# Mutations in an antibody Fv modelled against an ester cyclase

The target is an ester cyclase from Actinomycetes.

Target sequence: MNTTAPALTSAAWVEEFFRHVDAHDFEWVEAALTPDCVIDASGFKETGAEVVVLWMAGFFAAFPDLRHRPYRVISGTDEVAALVQVTGTHTEDLGFPDGAFLPPTGASMDVELAEFWRFEGDRVAEYKVIYDQAGFLAQLGVGV

Starting Fv, numbered sequentially along each chain: VH: QVQLQESGPGLVKPSQTLSLTCSFSGFSLKHTNLTMGWIRQPSGKGLEWLAYITNEDSTNYNPSLKSRLTISKDTSKNQVSLKITSVTAADTAVYFCARIFNLIVFYWGQGTLVTVSS VL: DIQMTQSTSSLSASVGDRVTITCRASQRISNKLAWYQQKPGKAVKLLIYYADRLYSGVPSRFSGSGSGTDYTLTISSLQQEDFATYFCQQSYDPQLTFGQGTKLEIK

Modelled complex:
């Protein structure tokens, strides 16, 4: 038995992860990932723990009150998955990869995510996020 | 670990086309949704952004140089390239390949010196 | 385009000093400001983004502040390795622009 894997693939770990994310404790978040962590967030694909943090920081820059509520956690051997309810208010510019941005709309958003963490040792090596991007943008009044 | 390496001619004669290539390892353009760009620094001077290209092939160029610049990528070779036509001595600079996210340059290559001289 | 101005081109200081470097944008940039460190023979490094957020691996003696058009990089206790040139950059408009740089030299 891997002596650290069950604690890392648990609901308690997922709750701790989002406690740090919502507190903007990006040093903790970066340390929880392998240096070469692969993120795949519904078309955003990158390698590097530092890029995951930049990606998160972009959302918090646009939605300073962003909150993650994980539920329905499913544990595997080296992997944990969760459904996550995410809420926030769009009060600052939201950036896109091409350099464009969406000015603040004042809209509230409430989006459900599916998130997956695969561990190598005590750190996340793969981070996958799936969400309805069209629904998210529609809540902000974009692209519908 | 991600590494960016610029490759260029070193010396180019005036009026010719300068071609630069950025090669990288530790990730693949085929699987990466990121913006890559080029920035230059003439000797003893400040930094000047030249161009960037997104994963979806959207390009953006410095307006003052736009007519002379072409940025492109080759996902099969993990490369991003920049061409500058009709070079002059003013194009003498260190050229940096860059990784860009939300207009933040979060990773820079080591740079390659290009001298335009007859 | 958005012009970025660093009014001080060179600054002398000693190890242990508190140092501030300033940057002014020609318009408001919604705190979309980054700071970079450049040393001869070394890659340029990101230090601060979104005006006050510390990038991965950057020592906590570096901090950023400011709003609107006026921004500051602070080194709280200067170390030998901090002697370098520092550039600001606005990350607000797709036409990226940089300040001219401030060279921090040993006194």
């Amino acid at each position: 038995m891997n002596t650290t894997a069950p604690a890392l693939t648990s609901a308690a770990w997922v709750e701790e992860f989002f406690r740090h994310v919502d507190a903007h404790d990006f040093e903790w978040v970066e340390a929880a990932l392998t240096p070469d962590c692969v993120i795949d967030a519904s078309g955003f694909k990158e390698t590097g723990a530092e890029v995951v943090v930049l990606w998160m920081a972009g959302f918090f820059a646009a939605f300073p009150d962003l909150r993650h509520r994980p539920y329905r956690v499913i544990s595997g051997t080296d992997e944990v998955a969760a459904l996550v309810q995410v809420t926030g208010t769009h009060t600052e510019d939201l950036g896109f990869p091409d350099g464009a941005f969406l000015p603040p709309t004042g809209a509230s958003m409430d989006v459900e995510l599916a998130e997956f963490w695969r561990f190598e040792g005590d750190r996340v090596a793969e981070y996958k996020v799936i969400y309805d991007q069209a629904g998210f943008l529609a809540q902000l009044g974009v692209g519908v | 670990q991600v590494q960016l390496q610029e490759s260029g001619p070193g010396l180019v004669k005036p009026s010719q086309t300068l071609s630069l290539t950025c090669s990288f390892s530790g990730f693949s353009l085929k699987h990466t949704n990121l913006t890559m760009g080029w920035i230059r620094q003439p000797s003893g001077k400040g930094l000047e952004w030249l161009a960037y290209i997104t994963n979806e092939d959207s390009t953006n160029y410095n307006p003052s140089l736009k007519s002379r610049l072409t940025i492109s990528k080759d996902t099969s070779k993990n490369q991003v390239s920049l061409k500058i036509t009709s070079v002059t001595a003013a194009d003498t600079a260190v050229y940096f390949c860059a990784r860009i996210f939300n207009l933040i340059v979060f990773y820079w290559g080591q740079g390659t010196l290009v001298t335009v001289s007859s | 385009d958005i012009q970025m101005t660093q009014s001080t081109s060179s600054l002398s200081a000693s190890v242990g000093d508190r140092v501030t470097i300033t940057c002014r944008a020609s318009q408001r940039i919604s705190n979309k400001l980054a700071w970079y460190q450049q040393k001869p023979g070394k890659a340029v490094k990101l230090l601060i983004y979104y005006a006050d957020r510390l990038y991965s691996g950057v020592p906590s003696r570096f901090s950023g502040s400011g709003s609107g058009t006026d921004y500051t990089l602070t080194i709280s206790s200067l170390q030998q390795e901090d002697f370098a040139t520092y550039f600001c950059q606005q990350s607000y408009d797709p036409q990226l622009t940089f300040g001219q740089g401030t060279k921090l030299e040993i006194k």

All structures and binding outcomes here are model predictions, and experiments might show otherwise.

## Heavy-chain N102S and light-chain K32R

The candidate with heavy-chain N102S and light-chain K32R has higher predicted affinity than the starting design. In CDR-L1, Lys32 only grazes target Ala61 and Asp93, whereas Arg32 hydrogen-bonds to the Asp93 backbone. In CDR-H3, the smaller Ser102 keeps slight contact with target Phe96 and Pro97. Arginine's longer reach may help, although neither mutation is tested alone. Both are carried forward.

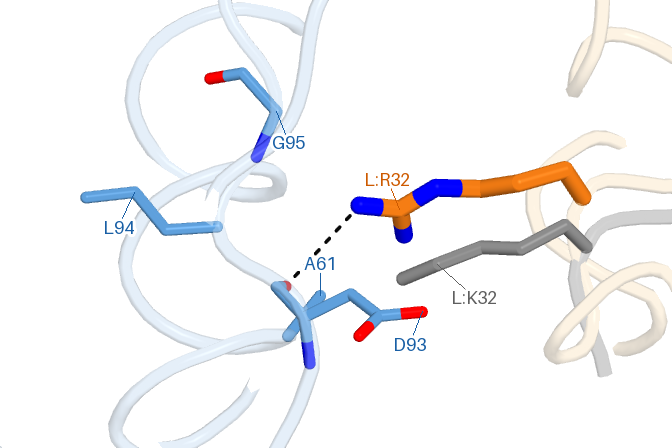
Light-chain K32R is shown with the old side chain gray, the new one orange, and target Ala61, Asp93, Leu94 and Gly95 blue. Throughout, dashed lines are the polar contacts of just the one model drawn; the text counts only contacts that most of the models share.

## Light-chain R32I and S56K

Here light-chain R32I and S56K sharply lower predicted binding relative to the best design so far. No reliable pose emerges. Isoleucine cannot reproduce the side-chain hydrogen bond from Arg32 to target Asp93, and lysine, despite its complementary charge, may be too long where Ser56 bonds to target Glu30.

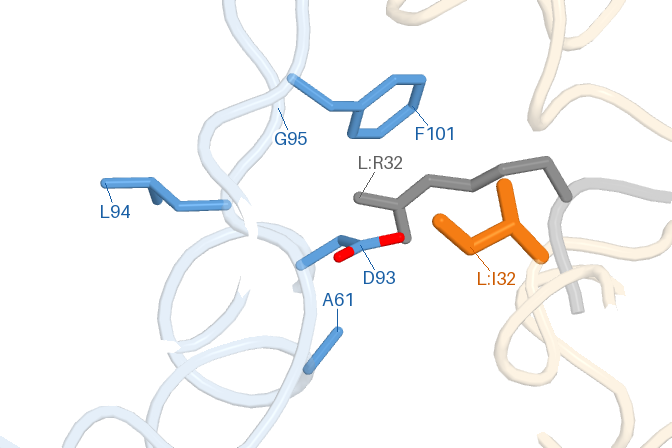
Light-chain R32I is shown near target Ala61, Asp93 and Phe101.

## Heavy-chain R99Y and F101E

For heavy-chain R99Y with F101E, the computed result is a large loss of binding against the best design so far. Arg99 normally forms a salt bridge with target Glu46, and heavy-chain Phe101 rests against target Phe44, Val51, Leu54 and Trp55. The candidate cannot be placed confidently, plausibly because it removes a charge pair and brings a carboxylate to a hydrophobic patch.

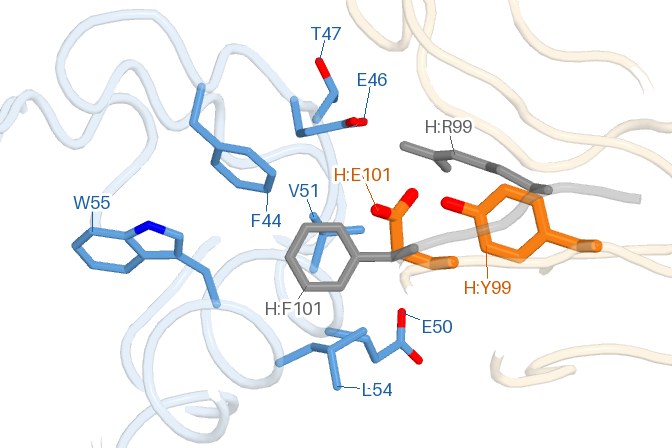
Heavy-chain R99Y and F101E are shown with target Phe44, Glu46, Val51, Leu54 and Trp55.

## Heavy-chain F106H and light-chain S30N

The pairing of heavy-chain F106H and light-chain S30N is predicted to be strongly affinity-reducing. Phe106 contacts target Glu50, Val51 and Leu54, but the smaller, more polar histidine retains only Leu54. Asn30 preserves serine's hydrogen bond to target Asp93. Reduced packing on the target helix is therefore the likelier cause, though contacts elsewhere also change.

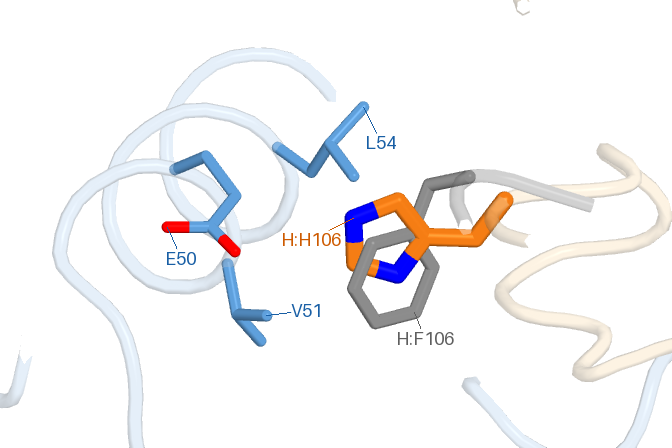
Heavy-chain F106H is shown beside target Glu50, Val51 and Leu54.

## Heavy-chain F101W and light-chain Y49T

With heavy-chain F101W and light-chain Y49T, expected affinity is far lower than for the best design so far. The pose is uncertain. Tryptophan may be too bulky for phenylalanine's site by target Phe44 and Trp55, while threonine is probably too short to replace framework Tyr49 against target Leu54 and Ala57.

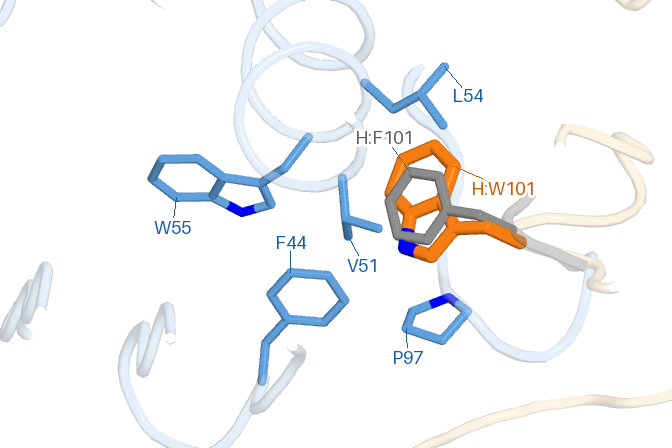
Heavy-chain F101W is shown among target Phe44, Val51, Leu54, Trp55 and Pro97.

## Light-chain R32I and Y49T

Together, light-chain R32I and Y49T greatly weaken modelled binding. Ile32 exchanges the hydrogen bond to the target Asp93 backbone for packing against target Asp93 and Phe101. Thr49 scarcely reaches target Leu54 and loses Ala57. Both candidates containing Y49T fare poorly, suggesting that this helical surface favors a large ring, but each carries a second mutation.

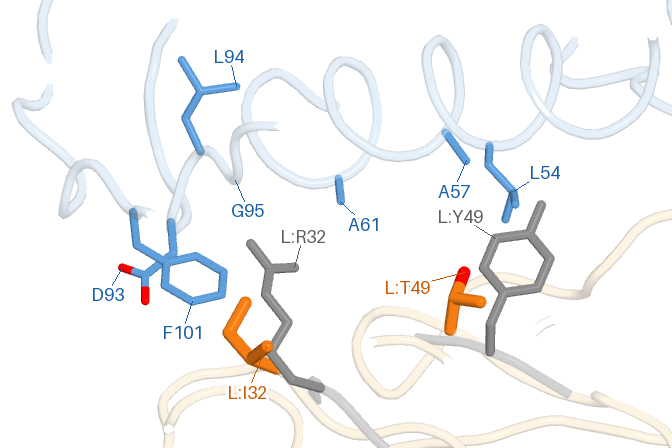
Light-chain R32I and Y49T are shown with target Leu54, Ala57, Asp93 and Phe101.

## Heavy-chain L34K and F101Q

When binding is computed for heavy-chain L34K with F101Q, it falls far below that of the best design so far. Leu34 only brushes target Glu46, whereas Lys34 forms salt bridges with both Glu46 and Glu50. However, Gln101 loses phenylalanine's contacts with target Phe44 and Trp55, the pose shifts, and heavy-chain Arg99 switches from target Glu46 to Glu50. Added charge pairs apparently do not compensate for lost aromatic packing.

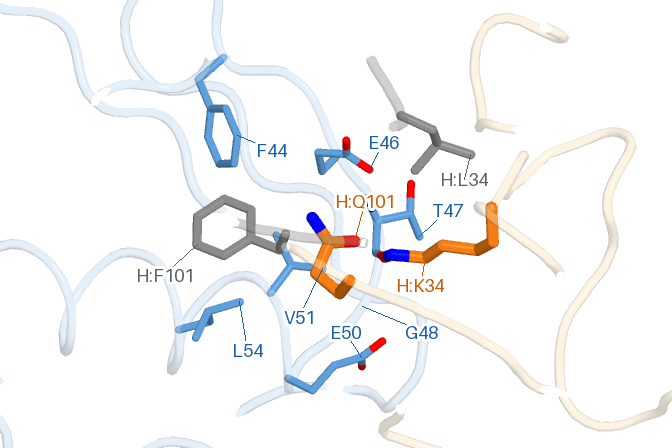
Heavy-chain L34K and F101Q are shown near target Phe44, Glu46, Glu50, Val51 and Leu54.

## Light-chain R32Q and Y50V

The prediction classes light-chain R32Q with Y50V as markedly affinity-reducing. No dependable pose is available. Tyr50 lies across target Ala57, Gly58 and Ala61, small residues that leave a flat helical face, which branched valine probably covers poorly. Glutamine also lacks arginine's charge and reach near target Asp93.

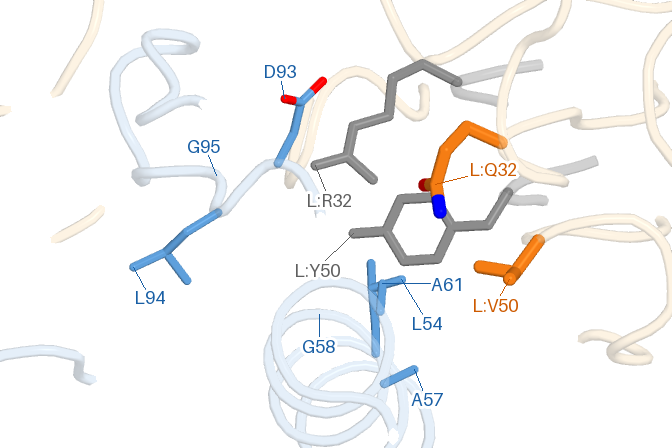
Light-chain R32Q and Y50V are shown with target Ala57, Gly58, Ala61 and Asp93.

## Heavy-chain Y52M and light-chain Y50A

The candidate bearing heavy-chain Y52M and light-chain Y50A has much lower predicted affinity than the best design so far. Its placement is unresolved. Tyr52 makes only marginal contact with target Asp98, so removing the Tyr50 ring from the target helix seems the likelier cause, although a structural role for Tyr52 remains possible.

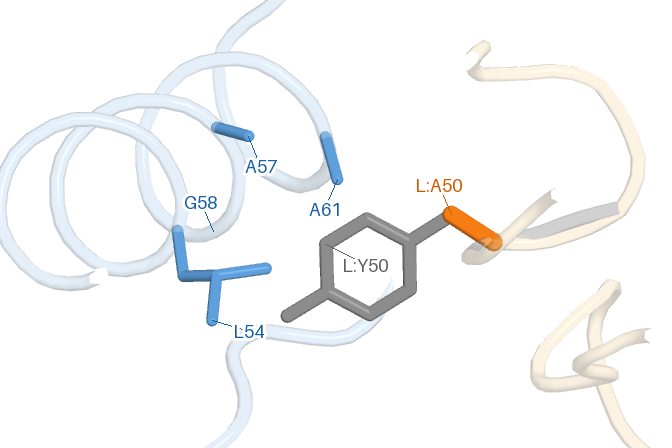
Light-chain Y50A is laid onto the earlier design's pose, beside target Leu54, Ala57, Gly58 and Ala61.

## Heavy-chain R99H and light-chain L54R

Here heavy-chain R99H and light-chain L54R steeply reduce expected binding. No trustworthy pose results. Histidine is short and mostly neutral, so it is unlikely to maintain arginine's salt bridge to target Glu46 or its hydrogen bond to the Thr47 backbone. Light-chain Leu54 has no persistent target contact, so the contacts leave its mutation's contribution unexplained.

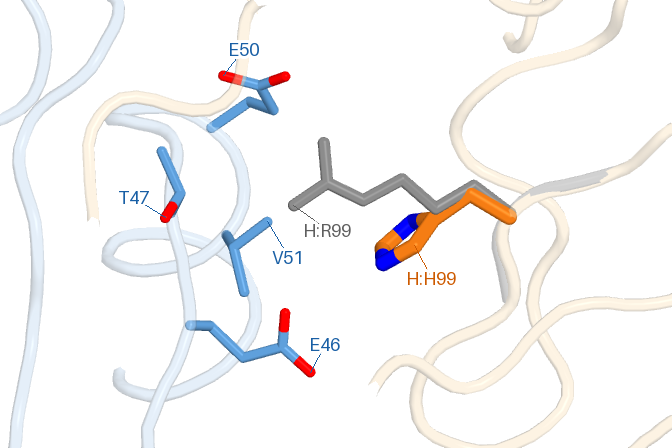
Heavy-chain R99H is laid onto the earlier design's pose, near target Glu46, Thr47, Glu50 and Val51.

## Heavy-chain L34F and light-chain Y55P

For heavy-chain L34F with light-chain Y55P, modelled binding shows a large loss relative to the best design so far. The complex has no reliable geometry. Proline removes the Tyr55 ring that meets target Glu50 and may distort CDR-L2, while phenylalanine could crowd the spot where Leu34 skims target Glu46.

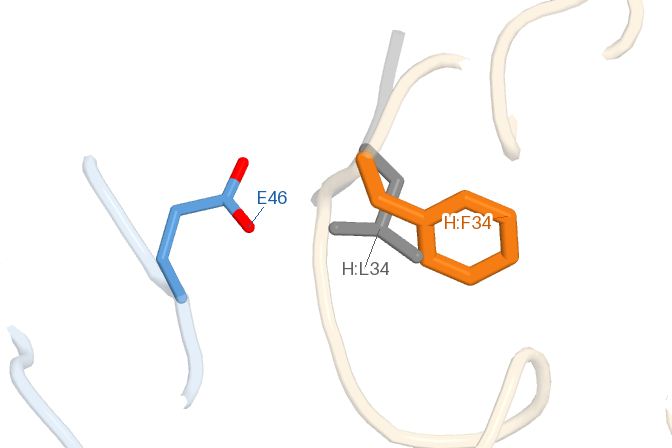
Heavy-chain L34F is shown next to target Glu46.

## Light-chain S30N and R53Y

Light-chain S30N with R53Y is predicted to be affinity-enhancing. Arg53 only grazes target His24, Phe26 and Phe60, whereas Tyr53 lies against Ala57 and Ala61 and hydrogen-bonds to the Ala61 backbone. Asn30 keeps the bond to target Asp93. A further ring on the flat helical face plausibly helps, but other contacts also change, including new bonds from heavy-chain Thr35 to target Glu46. Both mutations are carried forward.

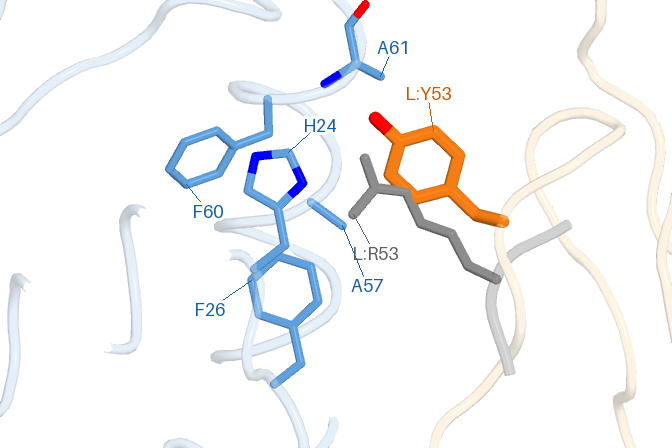
Light-chain R53Y is shown with target His24, Phe26, Ala57, Phe60 and Ala61.

## Heavy-chain N33G and light-chain Y55N

With heavy-chain N33G and light-chain Y55N, computed affinity is far lower than for the best design so far. Tyr55 rests on target Leu54, while Asn55 finds no stable partner. Asn33 touches target Lys45 and Glu46 only lightly, but glycine may loosen CDR-H1, as neighboring heavy-chain Leu34 and Thr35 lose their contacts with target Thr47 and Glu46.

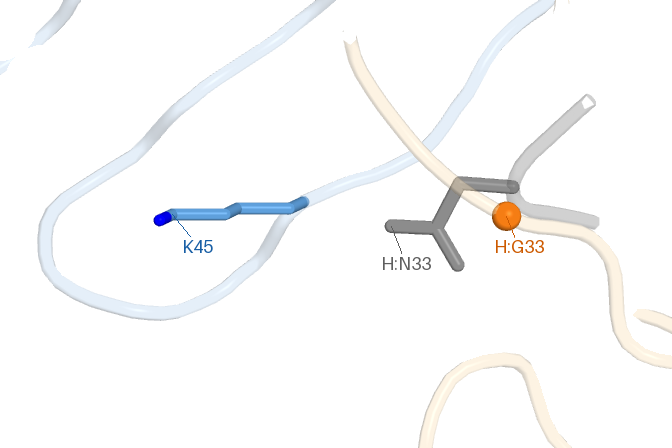
Heavy-chain N33G is shown beside target Lys45.

## Heavy-chain I100L and light-chain Y53F

Here heavy-chain I100L and light-chain Y53F raise predicted binding above the best design so far. Phe53 gives up the hydrogen bond to target Ala61, keeps its packing against Ala57 and Ala61, and adds Phe26, suggesting that the ring matters more than the hydroxyl. Neither Ile100 nor Leu100 contacts the target consistently, but an indirect effect is possible, since CDR-H1 rearranges its bonds to target Lys45 and Glu46. Both mutations are carried forward.

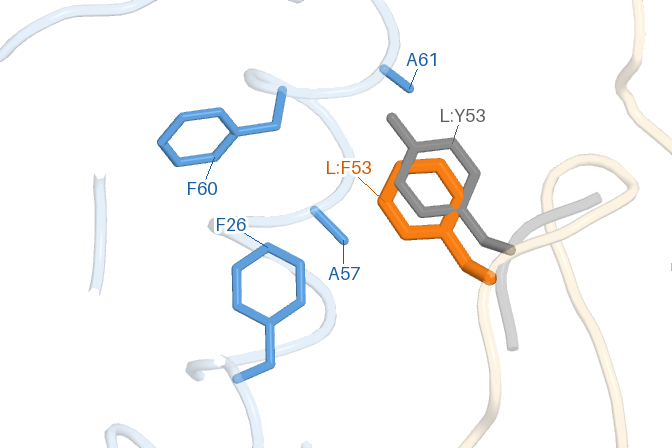
Light-chain Y53F is shown among target Phe26, Ala57, Phe60 and Ala61.

## Heavy-chain F101T and light-chain Y55S

The predicted result for heavy-chain F101T with light-chain Y55S is a large binding loss against the best design so far. Thr101 still reaches target Phe44 and Leu54 but loses Trp55 and Pro97, and Ser55 drops tyrosine's contact with target Leu54. The pose shifts, consistent with one or both rings holding the Fv in register.

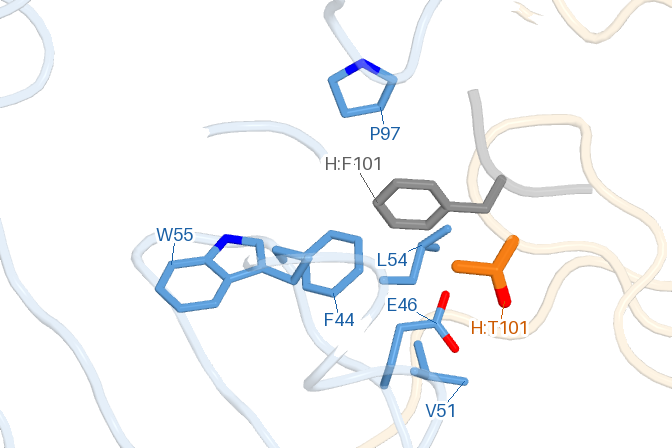
Heavy-chain F101T is shown with target Phe44, Glu46, Val51, Leu54, Trp55 and Pro97.

## The resulting design and the target's preferences

The overall best design carries heavy-chain I100L and N102S with light-chain S30N, K32R and R53F. It is predicted to bind far better than the starting design, and its interface is modelled with confidence.

Final sequence: VH: QVQLQESGPGLVKPSQTLSLTCSFSGFSLKHTNLTMGWIRQPSGKGLEWLAYITNEDSTNYNPSLKSRLTISKDTSKNQVSLKITSVTAADTAVYFCARLFSLIVFYWGQGTLVTVSS VL: DIQMTQSTSSLSASVGDRVTITCRASQRINNRLAWYQQKPGKAVKLLIYYADFLYSGVPSRFSGSGSGTDYTLTISSLQQEDFATYFCQQSYDPQLTFGQGTKLEIK

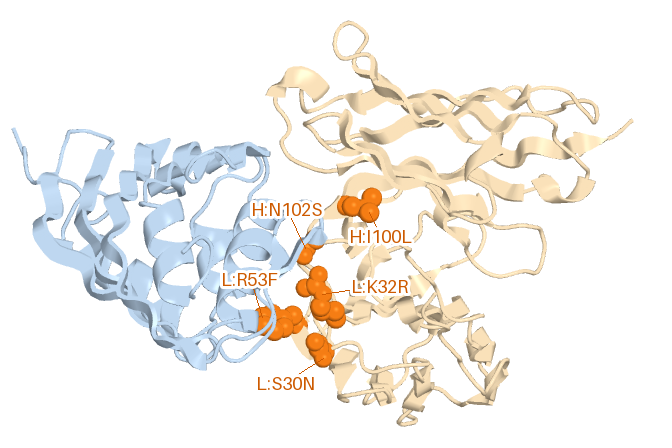
The whole final complex is shown with the target pale blue, the binder pale orange, and side chains that differ from the start as orange spheres.

The predictions favor aromatic coverage of the target's nonpolar surface, although paired mutations make each positional preference an inference. Heavy-chain Phe101 sits against target Phe44, Leu54, Trp55 and Pro97, and every candidate replacing it fares far worse, even with tryptophan. Heavy-chain Phe106 and light-chain Tyr49, Tyr50 and Tyr55 line the target helix from Val51 to Ala61, and phenylalanine at light-chain position 53 extends that coverage to target Phe26.

Around this core, the favored polar partners are heavy-chain Arg99 for target Glu46, heavy-chain Asn33 for the target strand at Lys45, and a small heavy-chain Ser102 for the target backbone at Phe96 and Pro97. Light-chain Asn30 and Arg32 meet target Asp93, and light-chain Ser56 bonds to target Glu30.

The predictions disfavor replacing the core rings with small or polar residues, removing the charge at heavy-chain position 99, and trading hydrophobic packing for extra salt bridges.